# Designing a minibinder against a VapC family toxin

A valine lies exposed on a helix of the target, offering a nonpolar surface among leucines and charged side chains. The target is a bacterial VapC family toxin from a type II toxin-antitoxin system, and the binder is a helical minibinder of 66 residues.

Target sequence: MIIDTSAIVAIVKGEPDAEALLVTMRDAESLRMPTPNALELSIVLGPGRLDRLMDLLQQLGIRLIDFTHQHLLVAQHAHATYGRGSGSKAKLDFGDCMVYALAKVLDEPLLFKGDDFAHTDITPAR

Starting binder: GIDLDQLALDPFKTIMGERATEEAQRKVREFLSKLSDKEKVEVIVRFIYIMLFGTPEDVIAYLRSR

A model of the two together, with the target as the first chain:
């Protein structure tokens, strides 16, 4: 299972679906996030929380996966197909294209919040 | 994946540091043992928030309010 930044933000902020996201992650055999999306998450949560964020990712059992050239090629295609200005309803941003690429390369479902991935060919985890 | 008691205990230990004694952890386990899965998830969400944005005193106040 691939974890988008939006799922972690929802959990951390205690959004209404935080419980369902945590249960879905608990029941998964594996949890993975691309390294650039962990950076995106650290930026969203703000400075001075990096050590606590890294502890949280470890406590949740999230493995960080290096972003490769293969992932880049898939992410570029995803942006052309689903990115802003493509005409797609998905409107994938910079971070979305990178997590999309890992999910496609590993052929794994994606855990996310919001509508962006719902209009893609990604299999949702919940 | 990780069980719900562990998902609460891990952030508790990170928040409290050296103050997360074996006795303190036993008291938290006893507290958790009386909760439904839904209630445990609520505790986990609160502890994760305090781990990132709060203090040890916020955990103590939360547990005392229960």
């Amino acid at each position: 299972m691939i974890i988008d930044t939006s799922a972690i933000v929802a959990i951390v902020k205690g959004e209404p679906d935080a419980e369902a996201l945590l249960v879905t992650m608990r029941d998964a055999e594996s949890l993975r996030m691309p390294t650039p999306n962990a950076l995106e998450l650290s930026i969203v949560l703000g400075p001075g929380r990096l050590d606590r964020l890294m502890d949280l990712l470890q406590q949740l059992g999230i493995r960080l996966i290096d972003f490769t050239h293969q992932h880049l090629l898939v992410a570029q295609h995803a942006h052309a197909t689903y990115g802003r200005g493509s005409g797609s309803k998905a409107k994938l941003d910079f971070g979305d294209c990178m997590v999309y690429a890992l999910a496609k390369v590993l052929d794994e479902p994606l855990l996310f919040k919001g509508d962006d991935f719902a209009h893609t060919d990604i299999t949702p985890a919940r | 994946g990780i069980d719900l008691d562990q998902l609460a205990l891990d952030p508790f230990k990170t928040i409290m540091g050296e103050r997360a004694t074996e006795e303190a952890q036993r008291k938290v386990r006893e507290f958790l043992s009386k909760l439904s899965d839904k209630e445990k998830v609520e505790v986990i969400v609160r502890f994760i928030y305090i781990m990132l944005f709060g203090t040890p005193e916020d955990v103590i106040a939360y547990l005392r309010s229960r």

All structures and changes in binding described here are computed, and none has been measured. Each design makes replacements in the template, the best binder so far.

## I to A at position 48, F to L at position 53

What happens when two side chains on binder helix 3 shrink?

Result: The design comes out behind in the prediction, and the template stays. Binder I48 rests against target V12 and L56, whereas alanine reaches only L56. Binder F53 covers target V12 and R49, whereas leucine just grazes R49. Uncovering V12 may be the cost, though neither replacement is tested alone.

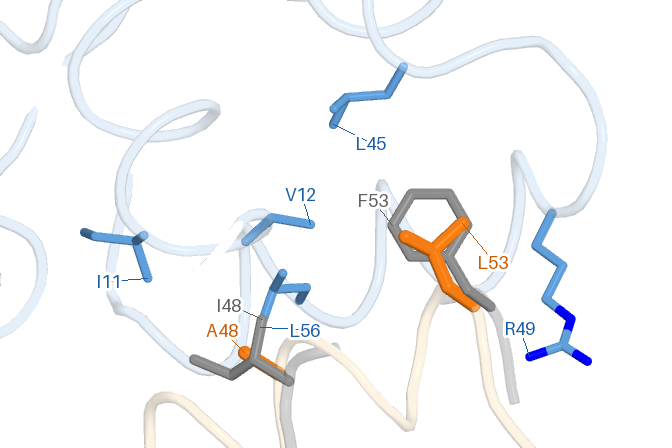
I to A at position 48 and F to L at position 53, with old side chains gray, new ones orange, and target residues including V12, R49 and L56 blue. The close-ups each come from a single predicted structure, whose polar contacts are dashed; the text counts only contacts that most of the models share.

## D to T at position 10, V to R at position 41

How does a more positive binder fare?

Result: It is expected to be a much weaker binder and is dropped. Position 10 touches target Q59 either way. Binder R41 keeps valine's contact with target E19 and adds V23, but its charge approaches target R26, suggesting repulsion. Binder L4 also loses R26.

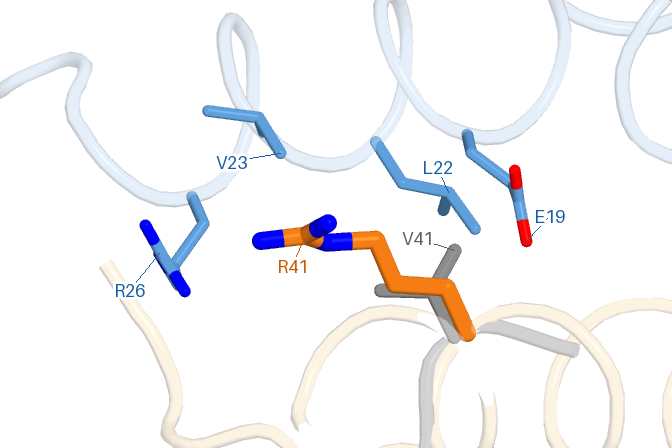
V to R at position 41, beside target E19, V23 and R26.

## V to F at position 45, L to V at position 52

What if helix 3 gains bulk in one place and sheds it in another?

Result: The pair is predicted to weaken binding greatly and is not kept. Binder F45 settles against target I11, A18, E19 and L22, where valine made only glancing contact. Binder V52 retains target V12 but loses leucine's packing on R52 and backbone hydrogen bond to R49. That loss may outweigh the gain, or the new ring may itself fit poorly.

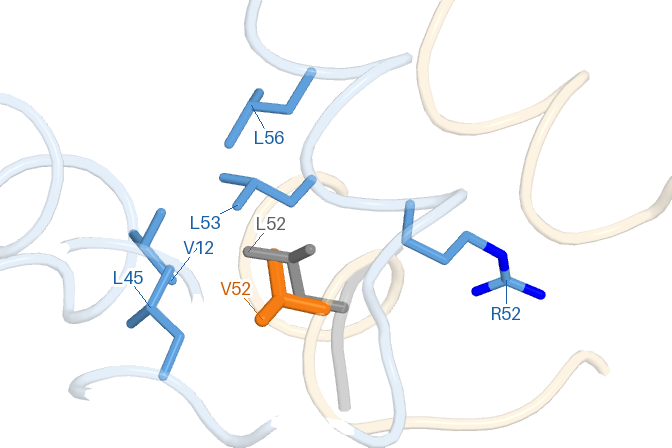
L to V at position 52, beside target V12, R52 and L56.

## I to L at position 2

Does side-chain branching matter in the binder's opening loop?

Result: This design comes out ahead in the prediction and becomes the template. Isoleucine only brushes the target. Leucine lies against target R26 and L60, and its backbone hydrogen-bonds to that of R26. Moving the branch away from the main chain probably lets the loop sit closer.

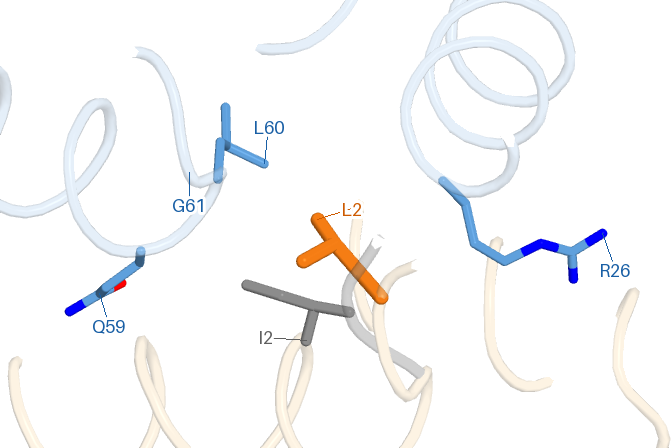
I to L at position 2, beside target R26 and L60.

## D to A at position 10, I to Q at position 15

What follows when helix 1 loses an acid and gains an amide?

Result: Weaker binding is predicted, so the template stands. Alanine preserves the contact with target Q59. Binder I15 skims target R52, while glutamine meets D55 through packing and a backbone hydrogen bond. Despite other gains, binder T14 loses its hydrogen bond to target Q59, and binder M51 leaves target R52, which may tip the balance.

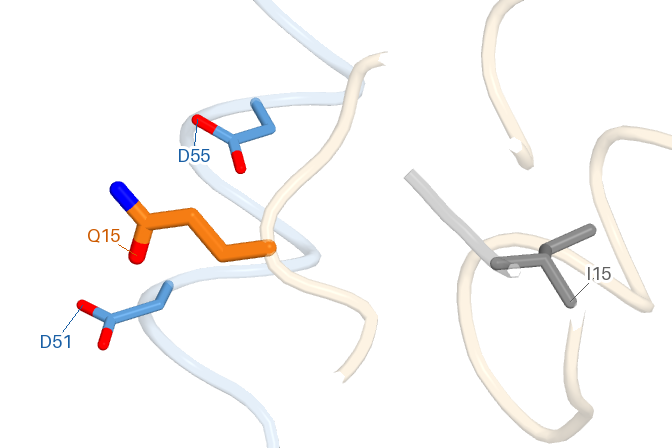
I to Q at position 15, near target D51 and D55, with the old binder overlaid on the new pose.

## T to D at position 14

How does an acid serve in place of this threonine?

Result: The design falls far behind in the prediction and is discarded. Binder T14 touches target R52 and hydrogen-bonds to Q59. Aspartate keeps that bond but loses R52 and sits near target D55, which probably repels it. Binder M51 also loses much of its packing.

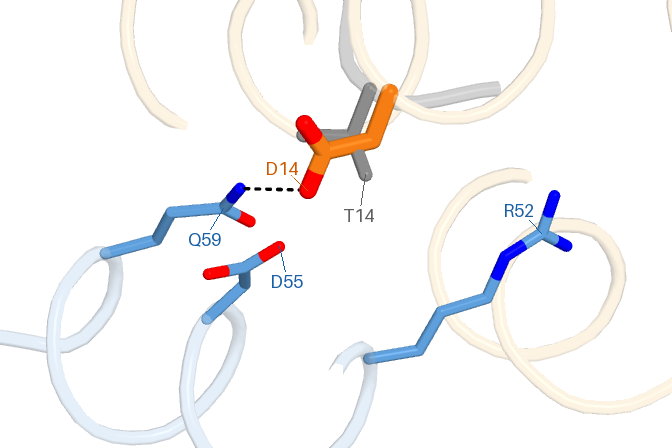
T to D at position 14, beside target R52, D55 and Q59.

## T to Y at position 14, I to Y at position 15

What do neighboring aromatic rings do on helix 1?

Result: They are predicted to weaken binding sharply, and neither is kept. In the template, binder T14 meets target R52 and Q59, while binder I15 hardly reaches R52. The new binder cannot be placed reliably, so crowding is only a guess.

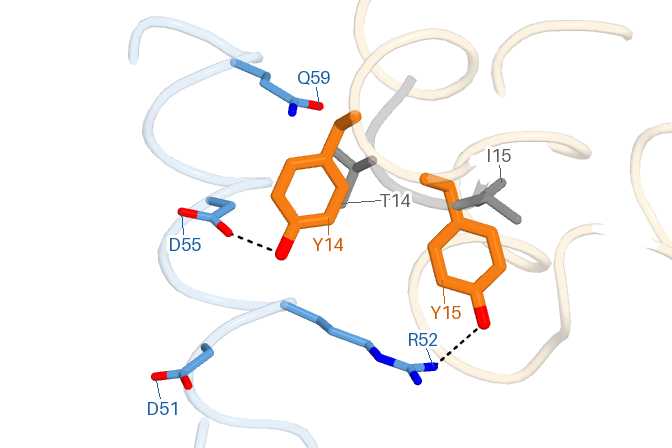
T to Y at position 14 and I to Y at position 15, with target R52, D55 and Q59.

## L to Q at position 4, M to Y at position 51

How do polar groups suit these nonpolar positions?

Result: A far weaker binder is expected, leaving the template unchanged. Binder L4 leans on target R26, and flexible binder M51 lies along target R52, D55, L56 and Q59. The new complex is too uncertain to show which replacement matters.

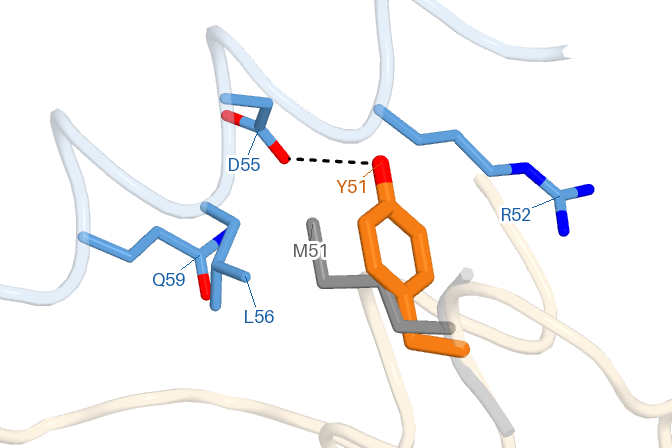
M to Y at position 51, with target R52, D55, L56 and Q59.

## L to F at position 52

What does a ring do in place of this helix 3 leucine?

Result: It is predicted to strengthen binding and enters the template. Phenylalanine preserves leucine's contacts with target V12 and R52 and its backbone hydrogen bond to R49. It also presses against target L45, R49, L53 and L56. The broad ring appears to fill a nonpolar pocket that leucine only partly occupies.

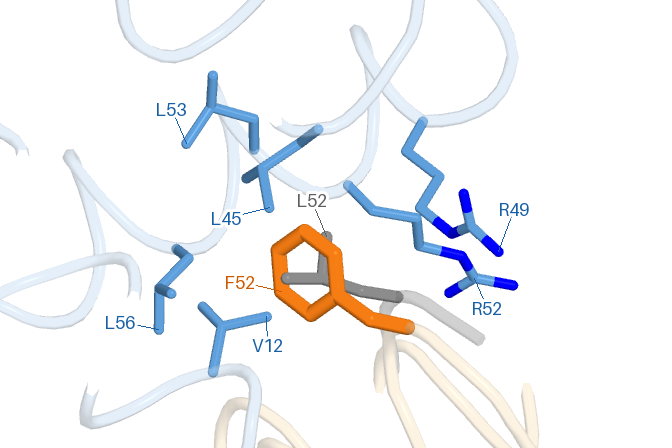
L to F at position 52, among target V12, L45, L53 and L56.

## E to D at position 42, F to T at position 52

What comes of a shorter acid and a small polar side chain?

Result: The design lands far behind in the prediction and is set aside. Either acid at position 42 sits near the like charge of target E19. Binder T52 keeps only target V12 and the backbone bond to R49. The vacated pocket is the likelier cause, although the replacements are not separated.

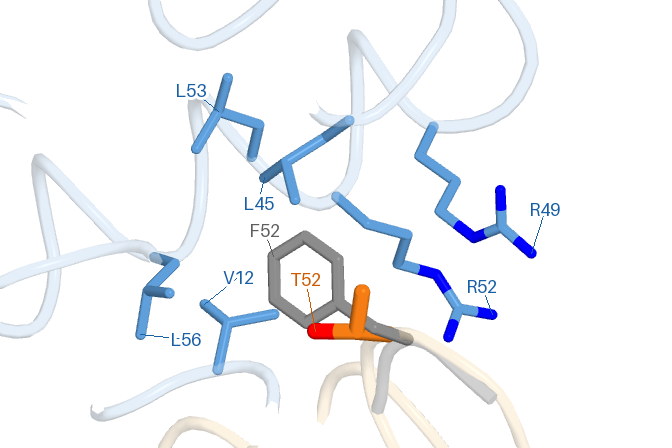
F to T at position 52, among target V12, L45, L53 and L56.

## F to Y at position 52

What difference does a hydroxyl on the ring make?

Result: This is expected to be a weaker binder, so phenylalanine stays. Tyrosine reaches the same residues and adds a hydrogen bond to the backbone of target L53, while binder F53 loses target R49. Burying a hydroxyl among leucines may cost more than the bond repays.

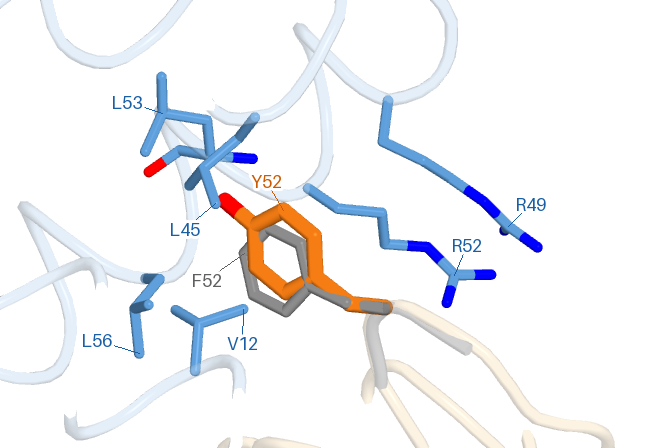
F to Y at position 52, among target V12, R49 and L53.

## T to P at position 14

How does helix 1 respond to another proline?

Result: Predicted binding weakens greatly, and threonine is retained. Proline makes no lasting target contact, giving up threonine's packing on target R52 and hydrogen bonds to R52 and Q59. It lacks both a hydroxyl and a backbone NH, and may also distort the helix.

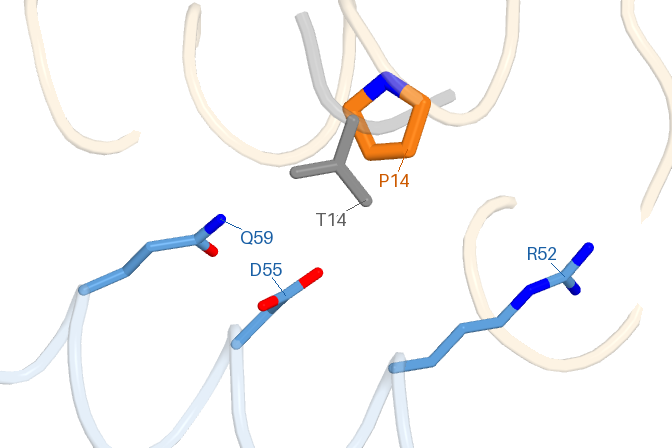
T to P at position 14, with target R52, D55 and Q59.

## Y to L at position 49, F to E at position 52

What if two rings give way to leucine and an acid?

Result: The design trails the template by a wide margin in the prediction and is dropped. Binder Y49 had rested on target K13, and binder F52 in the pocket. No dependable pose emerges, but a charge would plausibly be costly among the target's leucines.

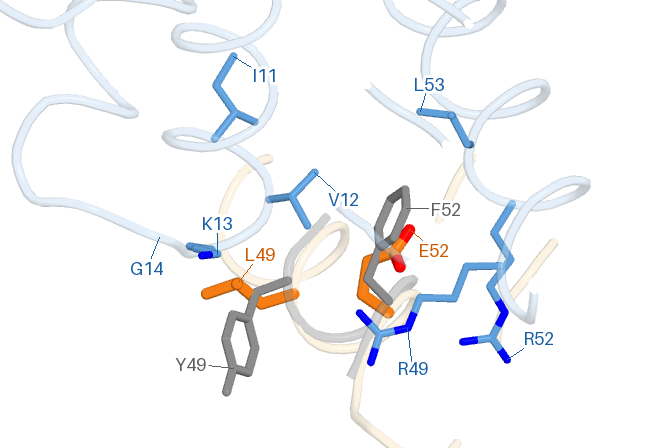
Y to L at position 49 and F to E at position 52, with target V12, K13 and L53.

## M to F at position 51

What does a ring do in place of this methionine?

Result: It is predicted to weaken binding substantially, so methionine remains. Binder M51 spans target R52, D55 and L56, but phenylalanine engages only R52. Binder T14 also loses its hydrogen bond to target Q59. A rigid ring seems unable to follow the target helix as methionine does.

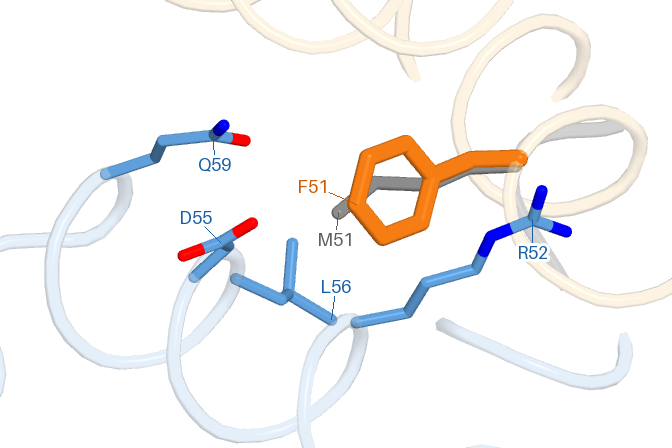
M to F at position 51, beside target R52, D55 and L56.

## L to I at position 4, Y to S at position 49

How do a shifted branch and a smaller side chain fare?

Result: The design comes out about level in the prediction, and the template stays. Isoleucine maintains the contact with target R26. Serine trades tyrosine's packing on target K13 for a hydrogen bond to the backbone of V12, perhaps an even exchange. Binder D37 loses its salt bridge to target R26 without evident net cost.

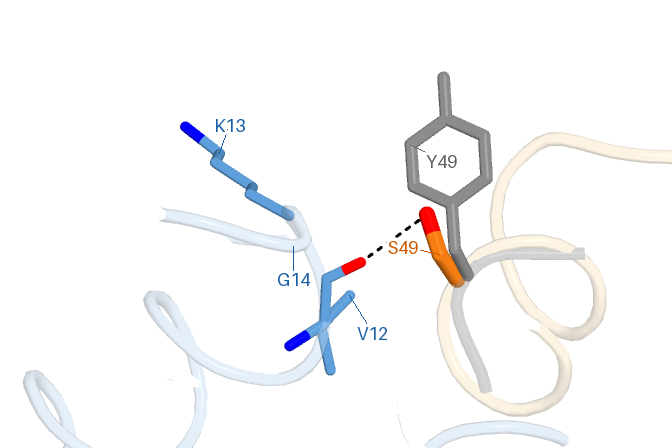
Y to S at position 49, beside target V12, K13 and G14.

## P to L at position 11, F to Y at position 53

What happens when helix 1 loses a proline and helix 3 gains a hydroxyl?

Result: The design is expected to be a stronger binder, and both replacements join the template. Position 11 stays at the fringe near target Q59, and tyrosine covers target V12, K13 and R49 as phenylalanine did. Elsewhere, binder L2, L7 and V41 gain target M25, Q59 and L22, respectively. Leucine may steady the helix, and tyrosine may suit the charged rim, but neither can be credited alone.

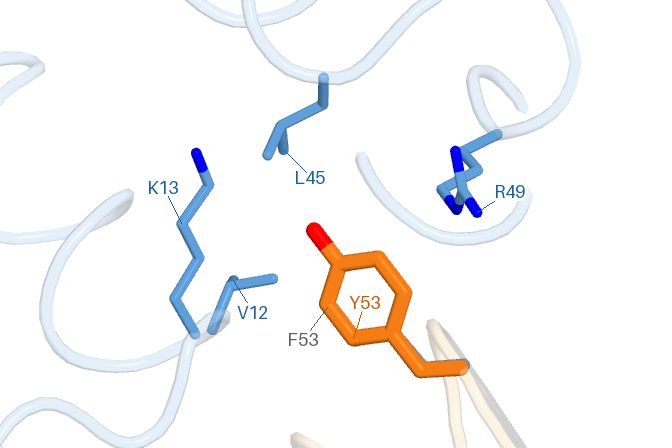
F to Y at position 53, beside target V12, K13 and R49.

## V to L at position 28

Does a larger side chain on helix 2 matter?

Result: Predicted binding is essentially unchanged, and valine stays. Neither residue makes sustained contact with the target, which probably explains the tolerance.

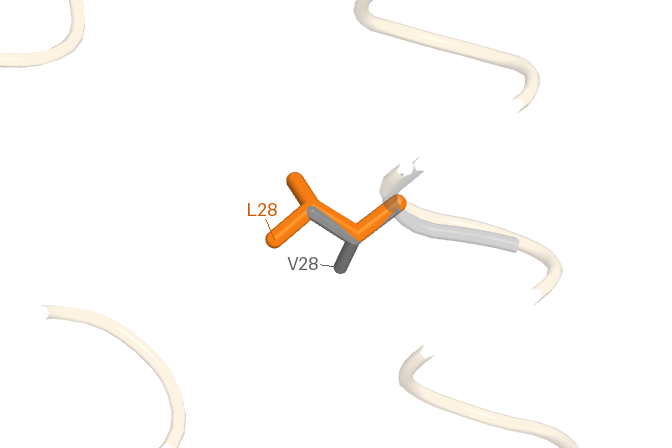
V to L at position 28, with no target residue near enough to draw.

## F to D at position 52

How does a short acid fare near the target's arginines?

Result: It comes out far behind in the prediction and is not adopted. Aspartate holds target V12 and the backbone bond to R49 but loses the ring's other contacts. Binder Y53 also loses target K13 and R49. The pocket's nonpolar lining appears to matter more than the nearby positive charges.

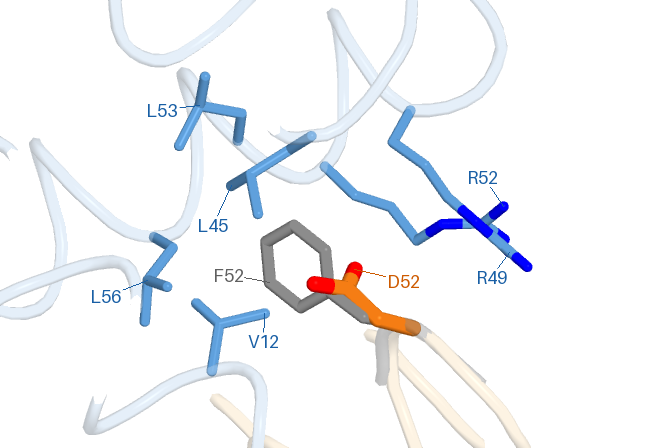
F to D at position 52, among target V12, R49, R52 and L56.

## G to M at position 1

What does a side chain do at the binder's first residue?

Result: The design is expected to bind about as well as the template, which keeps glycine. Both residues hydrogen-bond to target A28, backbone to backbone, an interaction that needs no side chain. Binder L2 loses target M25 with little apparent effect.

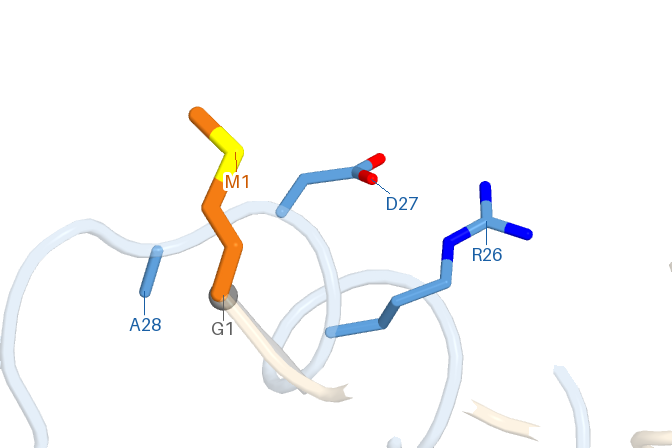
G to M at position 1, beside target R26, D27 and A28.

## The final design

The best design carries I to L at position 2, P to L at position 11, L to F at position 52 and F to Y at position 53. It is expected to be a much stronger binder than the start, and its interface is modelled with confidence.

Final binder: GLDLDQLALDLFKTIMGERATEEAQRKVREFLSKLSDKEKVEVIVRFIYIMFYGTPEDVIAYLRSR

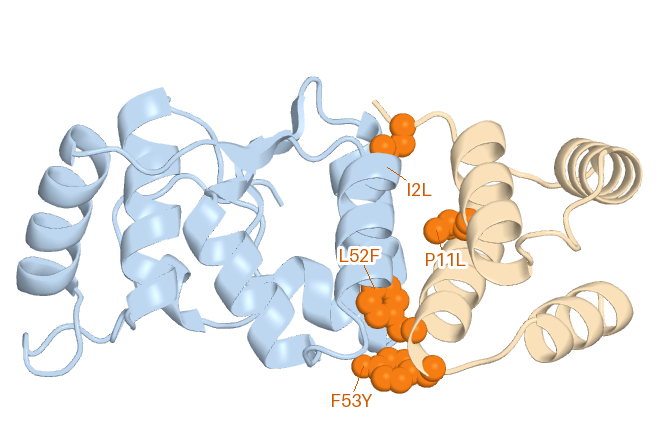
The final complex, with the target pale blue, the binder pale orange and side chains that differ from the start as orange spheres.

## What this target wants

The predictions favor a nonpolar core on binder helix 3. Phenylalanine at position 52 fills the pocket of target V12, L45, L53 and L56, supported by isoleucine at 48, flexible methionine at 51 and an aromatic ring at 53. Outside this core, they favor leucine at position 2 against target R26 and L60, threonine at 14 bonding to target Q59, and leucine at 11 together with tyrosine at 53.

They disfavor small, polar or acidic residues at position 52, even tyrosine, as well as a ring at 51 and aspartate or proline at 14. Paired replacements also caution against arginine at 41, tyrosines at 14 and 15, and shrinking 48 and 53. Positions 1, 4, 28 and 49 appear tolerant of the replacements tried.